The target was an immunity protein 45 domain-containing protein from bacteria.

Target sequence: MTWVKIKDYRRATLNAGTVFRFPAQVPFESIVDWMLMEDSISDSGFSLFCVSGYHSGQVELRLPAEAKTETNRSIMTRWVCENWQQWIYTHAKVSDVWIREGYSAPEVLPDKNALEN

Starting minibinder sequence: SNEPILLFKIYHEDEDGIAYEGEVYREPSGRYSLKVFRYLDPRNKVEVSYEDAPEEVREAFRERVGGRKGMPEVYDQLFN

Backbone model:
Amino acid sequence: MTWVKIKDYRRATLNAGTVFRFPAQVPFESIVDWMLMEDSISDSGFSLFCVSGYHSGQVELRLPAEAKTETNRSIMTRWVCENWQQWIYTHAKVSDVWIREGYSAPEVLPDKNALEN
Amino acid sequence: SNEPILLFKIYHEDEDGIAYEGEVYREPSGRYSLKVFRYLDPRNKVEVSYEDAPEEVREAFRERVGGRKGMPEVYDQLFN
Repeated sequence: MTWVKIKDYRRATLNAGTVFRFPAQVPFESIVDWMLMEDSISDSGFSLFCVSGYHSGQVELRLPAEAKTETNRSIMTRWVCENWQQWIYTHAKVSDVWIREGYSAPEVLPDKNALEN
Repeated sequence: SNEPILLFKIYHEDEDGIAYEGEVYREPSGRYSLKVFRYLDPRNKVEVSYEDAPEEVREAFRERVGGRKGMPEVYDQLFN
């Protein structure tokens, strides 16, 4: 899956592993990636955490119950779009937010000797 | 839970280029609290009091908490 602007994203729901990429200000790098993760402590069961740079691994936001779909373990795409600046990150316009479904490892481990080809 | 739960972070860069971070927690008591940090550089921050942050930063934090629909009690507990 390649990156798509969130406003062009066709699915109504977002699952754990979804990554949001957007421009940011200090203390973040100029572009930052936040991932949606399951989080049983959160009222919605989900949080966003940073997966880029030296802020990697920090929880940034525990999403509220209003963000959750009614019956599924997922977040409403519409809620994210409508609440981006108030709840998620004020300093990036939602029109500048890119999204990628899931994060998946490649099918093979890195090959230390591949550079010799 | 016996530990505070981070709910969200708020970021604001003041007119001098200094980045501040607010961290809003739910305490075990069920009340809310705010920790404020001033960044020394992108990797390092120090806790400061809310009252010592520039007014521009305090205003930005109030707007960000106050803009959250459905949770007016958070604003009240943190700022009144």

All structures and binding changes described here came from a model's predictions for each variant, and none was measured.

## Design 1: Y39M/R68I

Under Y39M/R68I, predicted binding was worse than for the parent sequence (the best design so far, here the starting one). Y39, on the binder's third strand, had rested against target P27 and H55, whereas methionine reached only P27. In a binder loop, I68 lay against target W87 as arginine had. Losing the ring against H55 may have mattered, and a new salt bridge from binder K9 to target E60 did not rescue the design.

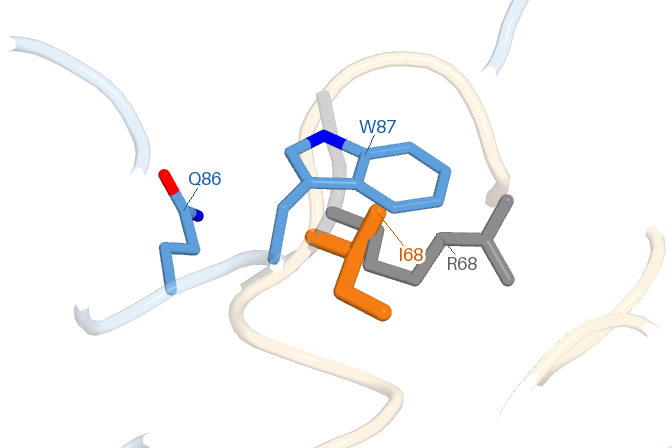
R68I is shown near target Q86 and W87, with the old side chain gray, the new one orange and target residues blue. Only one of the repeated predictions is pictured each time, with dashes for its possible hydrogen bonds; a bond that most other predictions lack is treated as absent in the text.

## Design 2: K9E/M71Q

The binder bearing K9E/M71Q was predicted to underperform the parent sequence by a wide margin, and it could not be placed on the target with confidence. K9, on the first strand, had hydrogen-bonded to target Q58 and lain along E60, pairing with its backbone. M71, in a loop, had touched target W87. An acid beside E60 was a plausible problem, although a more polar residue at 71 may also have contributed.

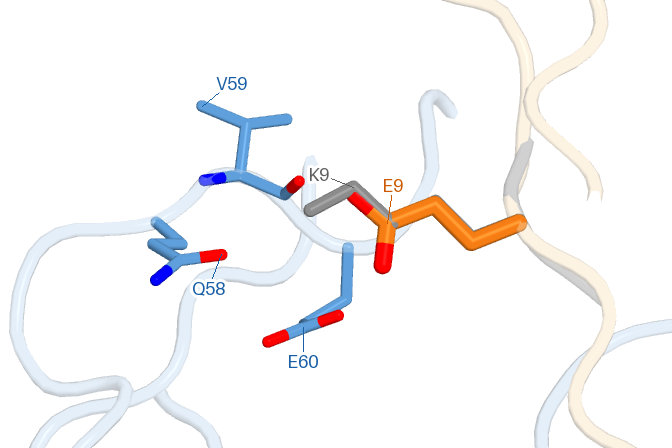
K9E is shown with target Q58, V59 and E60.

## Design 3: L6R/Y11I/E13I/R43K

For L6R/Y11I/E13I/R43K, predicted binding was much lower. On the first strand, Y11 had nestled against target P27 and F28 and hydrogen-bonded to E60. Isoleucine, shorter and without a hydroxyl, gave up all of that and contacted only H91. R6 traded nonpolar contact with target V59 for a hydrogen bond to its backbone, I13 settled against target Q25, and K43 stayed on target Y54. Binder K9 also lost its backbone pairing with E60, suggesting a disturbed strand.

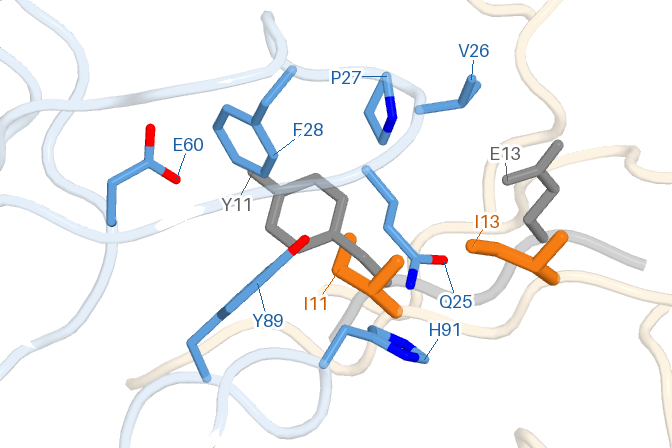
Y11I and E13I are shown with target Q25, V26, P27, F28, E60 and H91.

## Design 4: L7V/F8L/E13L/Y39R

L7V/F8L/E13L/Y39R yielded a binder predicted to grip the target far less firmly than the parent sequence. The first-strand contacts changed little: V7 kept the backbone pairing with target R62, L8 still met L61, and L13 only grazed Q25, as glutamate had. R39, like methionine earlier, retained target P27 but lost H55. That loss and the smaller side chains at 7 and 8 were all possible causes.

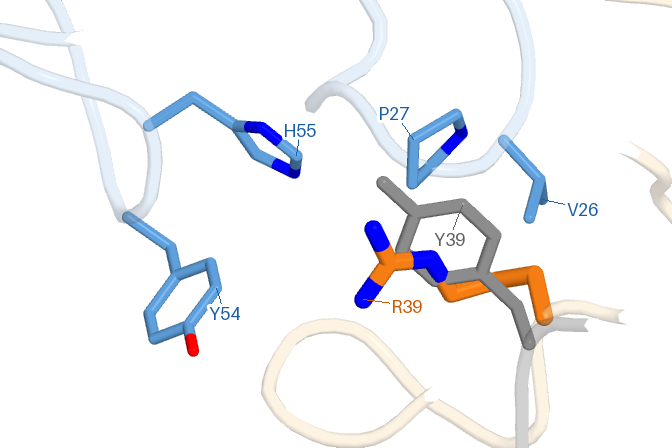
Y39R is shown with target V26, P27, Y54 and H55.

## Design 5: I18R/R26E/K69P/Y75F

The binder was altered by I18R/R26E/K69P/Y75F, and its predicted grip was loosened. Positions 18 and 26 on the second strand and 75 on the second helix had no lasting target contact before or after. In the loop, P69 sat more fully against target W87 than lysine had. The contacts therefore did not explain the decline.

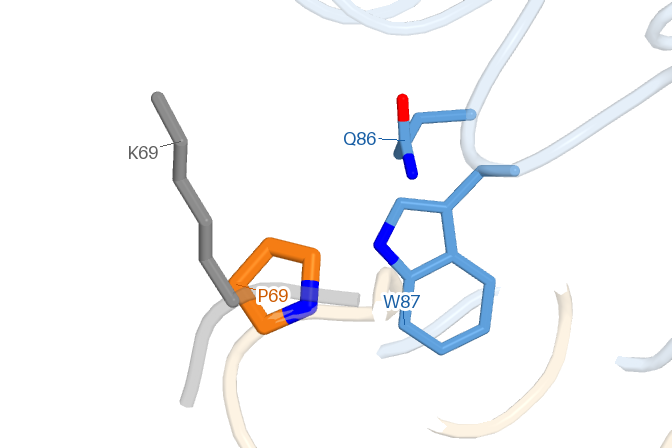
K69P is shown beside target Q86 and W87.

## Design 6: R64Q/G67A

Under R64Q/G67A, predicted binding was better, and this design became the parent sequence. Both positions lay in the binder's first helix. Q64 stayed against target T90 without arginine's hydrogen bond to it, while A67 replaced glycine's backbone hydrogen bond to target Q86 with nonpolar contact. Alanine generally stabilizes a helix relative to glycine, and its methyl group may have improved the fit, but neither substitution was tested alone.

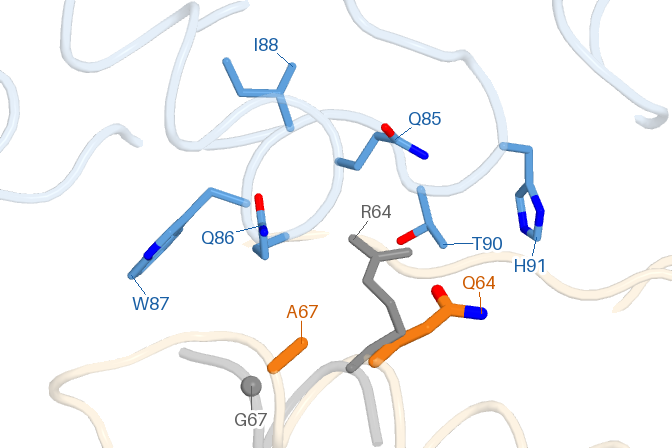
R64Q and G67A are shown with target Q86, W87, T90 and H91.

## Design 7: L6A/R26L/R43M/Q64I

The binder bearing L6A/R26L/R43M/Q64I fell far short of the new parent sequence in predicted binding. A6 kept the backbone hydrogen bond to target R62 but no longer reached V59. L26 removed a salt bridge that R26 made with target D43 in this parent, while M43 remained against target Y54. I64 merely brushed target Q86 and T90, and binder A67 came away from Q86. Contact thus thinned at both strand and helix, which probably accounted for the drop.

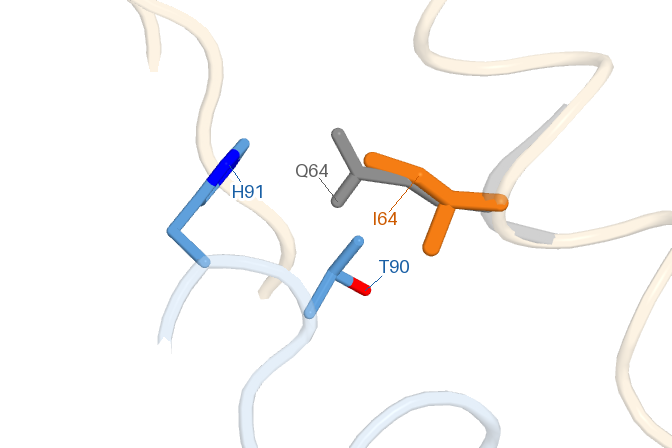
Q64I is shown with target T90 and H91.

## Design 8: F8L/A19V/Y39L/R68E

For F8L/A19V/Y39L/R68E, computed binding was sharply lower. R68 had lain against target W87 and hydrogen-bonded to its backbone. Glutamate, which cannot donate such a bond, only skimmed Q86 and T90, and binder Q64 and A67 lost their contacts too. L8 scarcely reached target L61, L39 lost target H55, and V19 on the second strand kept alanine's contact with target V26. The losses were too widespread to assign to one substitution.

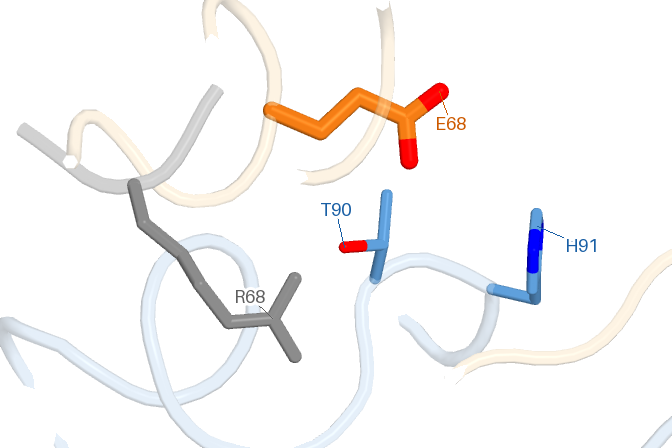
R68E is shown near target T90 and H91, with the old binder superimposed on the new pose.

## Design 9: L6F/K9E/E13Q/R68K

L6F/K9E/E13Q/R68K gave a binder expected to hold the target much less firmly than the parent sequence. E9 placed its negative charge close to target E60 and lost both the Q58 hydrogen bond and the backbone pairing, supporting repulsion as an explanation for design 2. The other substitutions looked milder: F6 covered target V59 and E60, Q13 stayed peripheral near V26, and K68 preserved arginine's interactions with W87.

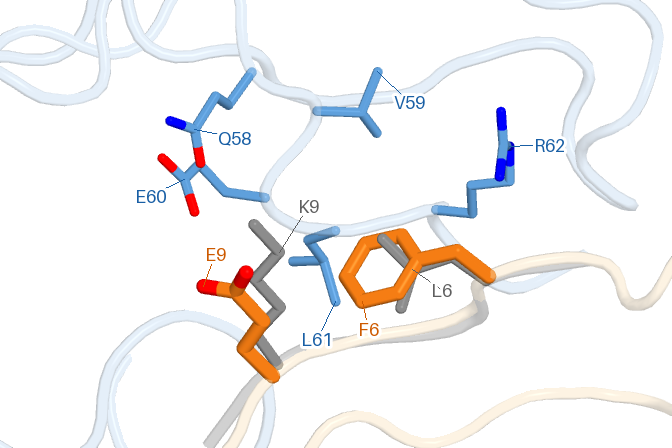
L6F and K9E are shown along target Q58 through R62.

## Design 10: L7F/K9H/Y11F/K69R

With the binder altered by L7F/K9H/Y11F/K69R, its modelled grip was greatly loosened. F11 still fitted against target P27 and F28 but lacked the hydroxyl that had bonded to E60. H9 made its own hydrogen bond to E60 while losing those to target Q58 and the V59 backbone. F7 gained contact with target W87, and the backbone of R69 bonded to it. These gains apparently could not offset the altered polar network at 9 and 11.

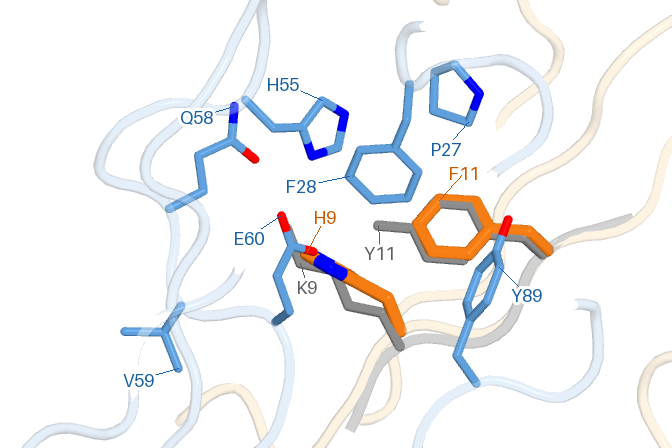
Y11F and K9H are shown with target P27, F28, Q58, V59 and E60.

## Design 11: L7N/Q64H

Under L7N/Q64H, predicted binding was far worse, and no reliable arrangement of the complex emerged. L7 had paired with target R62 through its backbone, and Q64 had rested on target T90. Asparagine favors strands less than leucine and might have weakened that pairing, or histidine might have fitted poorly at T90. Without a trustworthy structure, both remained guesses.

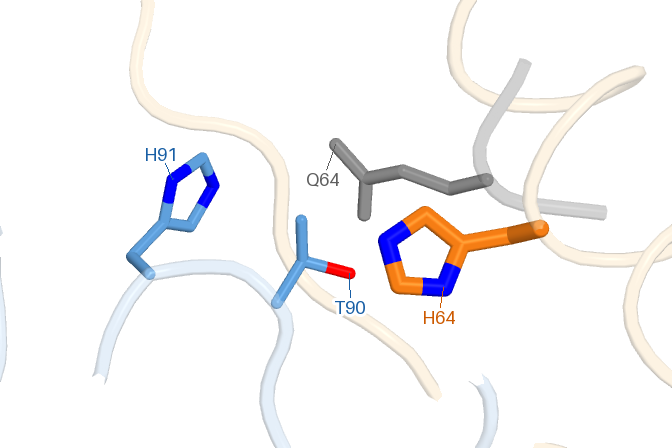
Q64H is shown beside target T90 and H91.

## Design 12: K45T/R68Q

The binder bearing K45T/R68Q greatly underperformed the parent sequence in the prediction. Position 45, on the fourth strand, made no persistent target contact with either residue. Q68 left target W87 and hydrogen-bonded to T90 instead, while binder Q64 lost T90. Backbone hydrogen bonds from binder Y11 to target H91 and from binder P42 to target H55 also disappeared, despite new contacts elsewhere. This rearrangement suggested that R68 had helped set the binder's position.

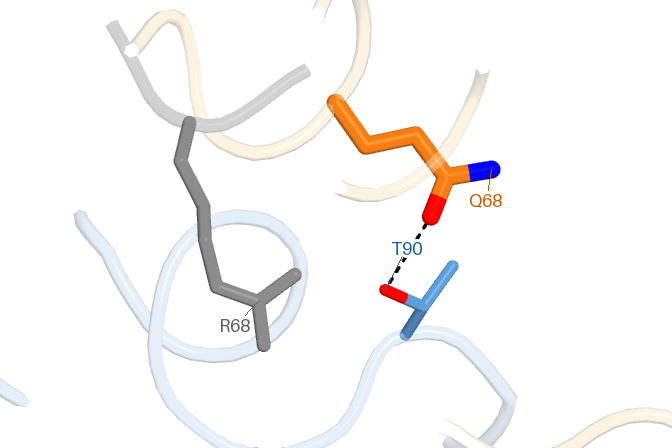
R68Q is shown with target T90, with the old binder overlaid on the new pose.

## Design 13: E13L/I18T/E23Q/P72E

For E13L/I18T/E23Q/P72E, predicted binding was higher, and these substitutions were carried forward in the new parent sequence. L13 only grazed target Q25 and V26, like glutamate before it. Positions 18 and 23 on the second strand and 72 on the second helix remained without steady target contact. Elsewhere, binder F8 and the backbone of K69 engaged target W87, while the salt bridge from binder R26 to target D43 vanished. The benefit was probably indirect, perhaps a closer seating around W87.

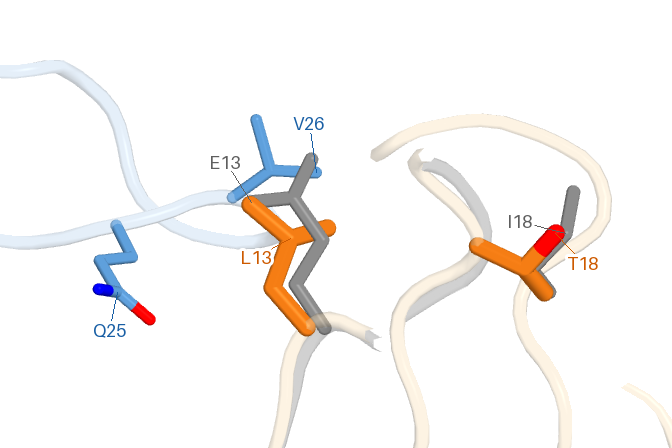
E13L and I18T are shown with target Q25 and V26.

## Design 14: F8M/A19F

F8M/A19F produced a binder with a far weaker predicted grip than the parent sequence. F8 had spanned target L61 and W87, but methionine retained only W87. The much larger F19 extended from target V26 to P27, while binder Q64 and A67 lost target T90 and Q86. Either losing the ring at 8 or adding bulk at 19 could have shifted the helix.

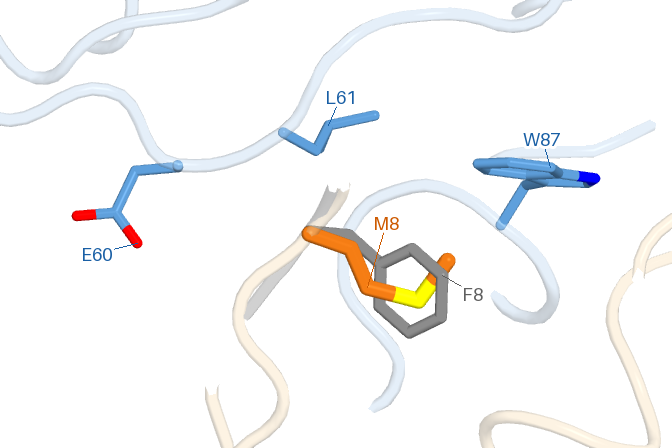
F8M is shown with target E60, L61 and W87.

## Design 15: L7Q/K9Y/L13H/R43E

The binder was changed by L7Q/K9Y/L13H/R43E, and its predicted hold slackened considerably. Q7 and Y9 preserved the backbone pairing with target R62 and E60, but Y9 leaned on Q58 without lysine's hydrogen bond. H13 gained a bond to the backbone of target V26, and E43 stayed against target Y54. However, binder F8, Y39 and P42 lost target W87, H55 and Y54, respectively. Strand pairing alone seemed insufficient to maintain the fit.

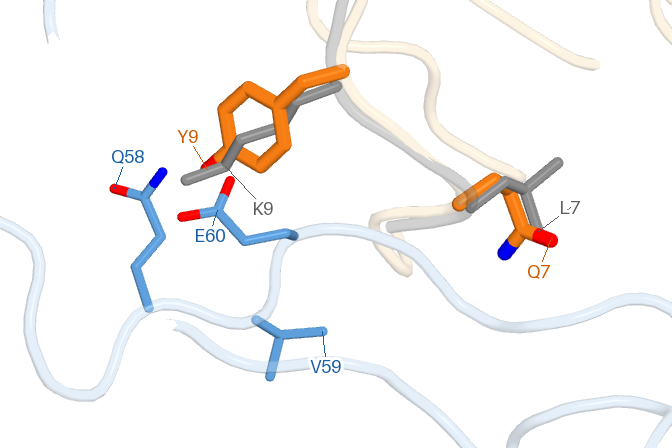
K9Y and L7Q are shown with target Q58, V59 and E60.

## Design 16: L7V/Y39P/K45G/K69E

Under L7V/Y39P/K45G/K69E, computed binding was much worse. P39 abandoned both target P27 and H55, and G45 lost a faint contact with target Q58. Proline and glycine both tend to destabilize strands, so the binder's sheet may also have suffered. V7 and E69 kept their backbone bonds to target R62 and W87, but binder Q64 and A67 disengaged.

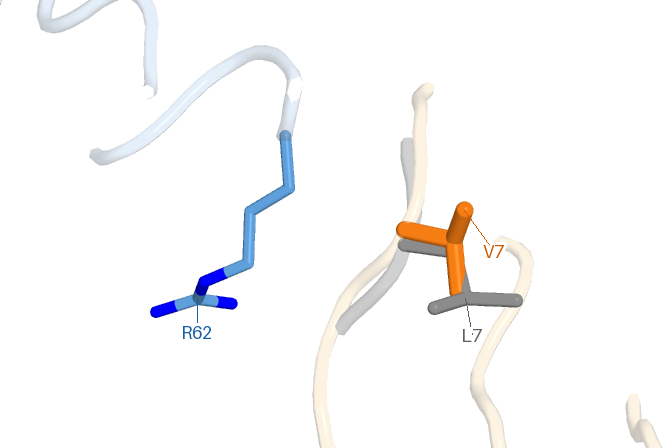
L7V is shown beside target R62.

## Design 17: K9Y/A19G/R43K/A67L

The binder bearing K9Y/A19G/R43K/A67L was predicted to perform far below the parent sequence. Y9 lay against target Q58 and E60 but lost lysine's hydrogen bonds, including the backbone pairing. Nearby, binder Y11 lost target F28 and its bonds to E60 and H91, so the strand's disruption appeared to spread. G19 and K43 came away from target V26 and Y54, and L67, although larger than alanine, hardly reached target Q86.

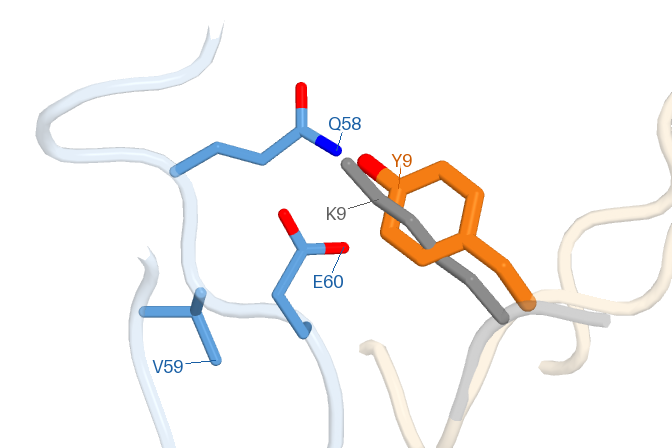
K9Y is shown with target Q58, V59 and E60.

## Design 18: A67V/M71T

For A67V/M71T, predicted binding was essentially steady, and the parent sequence was retained. V67 rested on target Q86 and T71 on W87, much as their predecessors had. Binder Q64 lost target T90, while binder R26 regained its salt bridge with target D43. Both substituted positions seemed to tolerate a compact, branched side chain, at least together.

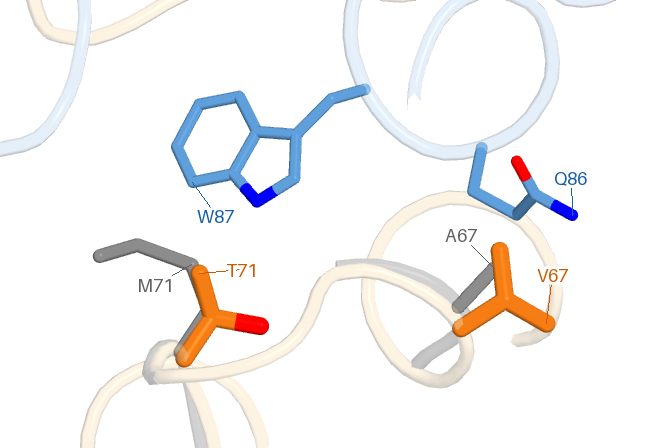
A67V and M71T are shown with target Q86 and W87.

## The best design and the target's preferences

Design 13 was the best overall, carrying E13L/I18T/E23Q/R64Q/G67A/P72E. Its predicted binding was far better than that of the starting design, and its interface was modelled with confidence.

Final sequence: SNEPILLFKIYHLDEDGTAYEGQVYREPSGRYSLKVFRYLDPRNKVEVSYEDAPEEVREAFREQVGARKGMEEVYDQLFN

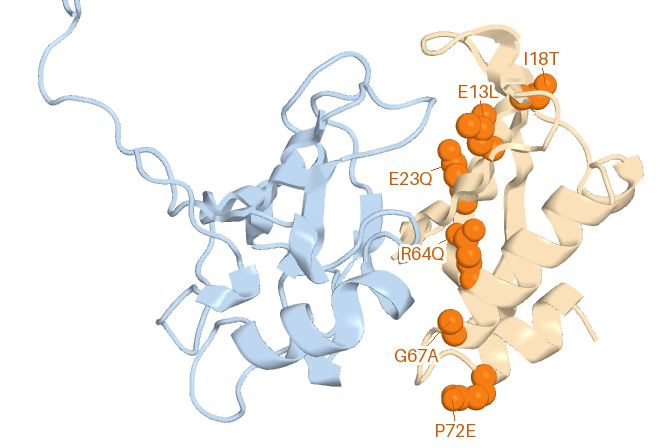
The whole final complex is shown with the target pale blue, the binder pale orange and the side chains that differ from the start as orange spheres.

Because substitutions always came in groups, preferences at individual positions remained inferences. The predictions favored a first strand paired with target E60 and R62. Along it, I5 met target I41 and R62, L6 covered V59, and aromatic F8 bridged L61 and W87. Lysine suited position 9, donating a hydrogen bond to target Q58 beside the acidic E60. Tyrosine suited position 11, offering a ring to target P27 and F28 and a hydroxyl to E60.

Around that strand, the predictions favored a small A19 against target V26, aromatic Y39 across P27 and H55, and P42 and R43 against Y54. On the other side, they favored Q64 near target T90, alanine or valine at 67 against Q86, and a long R68 along W87, bonded to its backbone. The K69 backbone and methionine or threonine at 71 completed the contact with W87.

The predictions argued against an acid at 9, removing the aromatic residues at 8, 11 or 39, replacing L7, shortening R68, and putting proline or glycine into the strands. Both improvements left the central strand contacts intact and changed residues at the edge of the interface or outside it.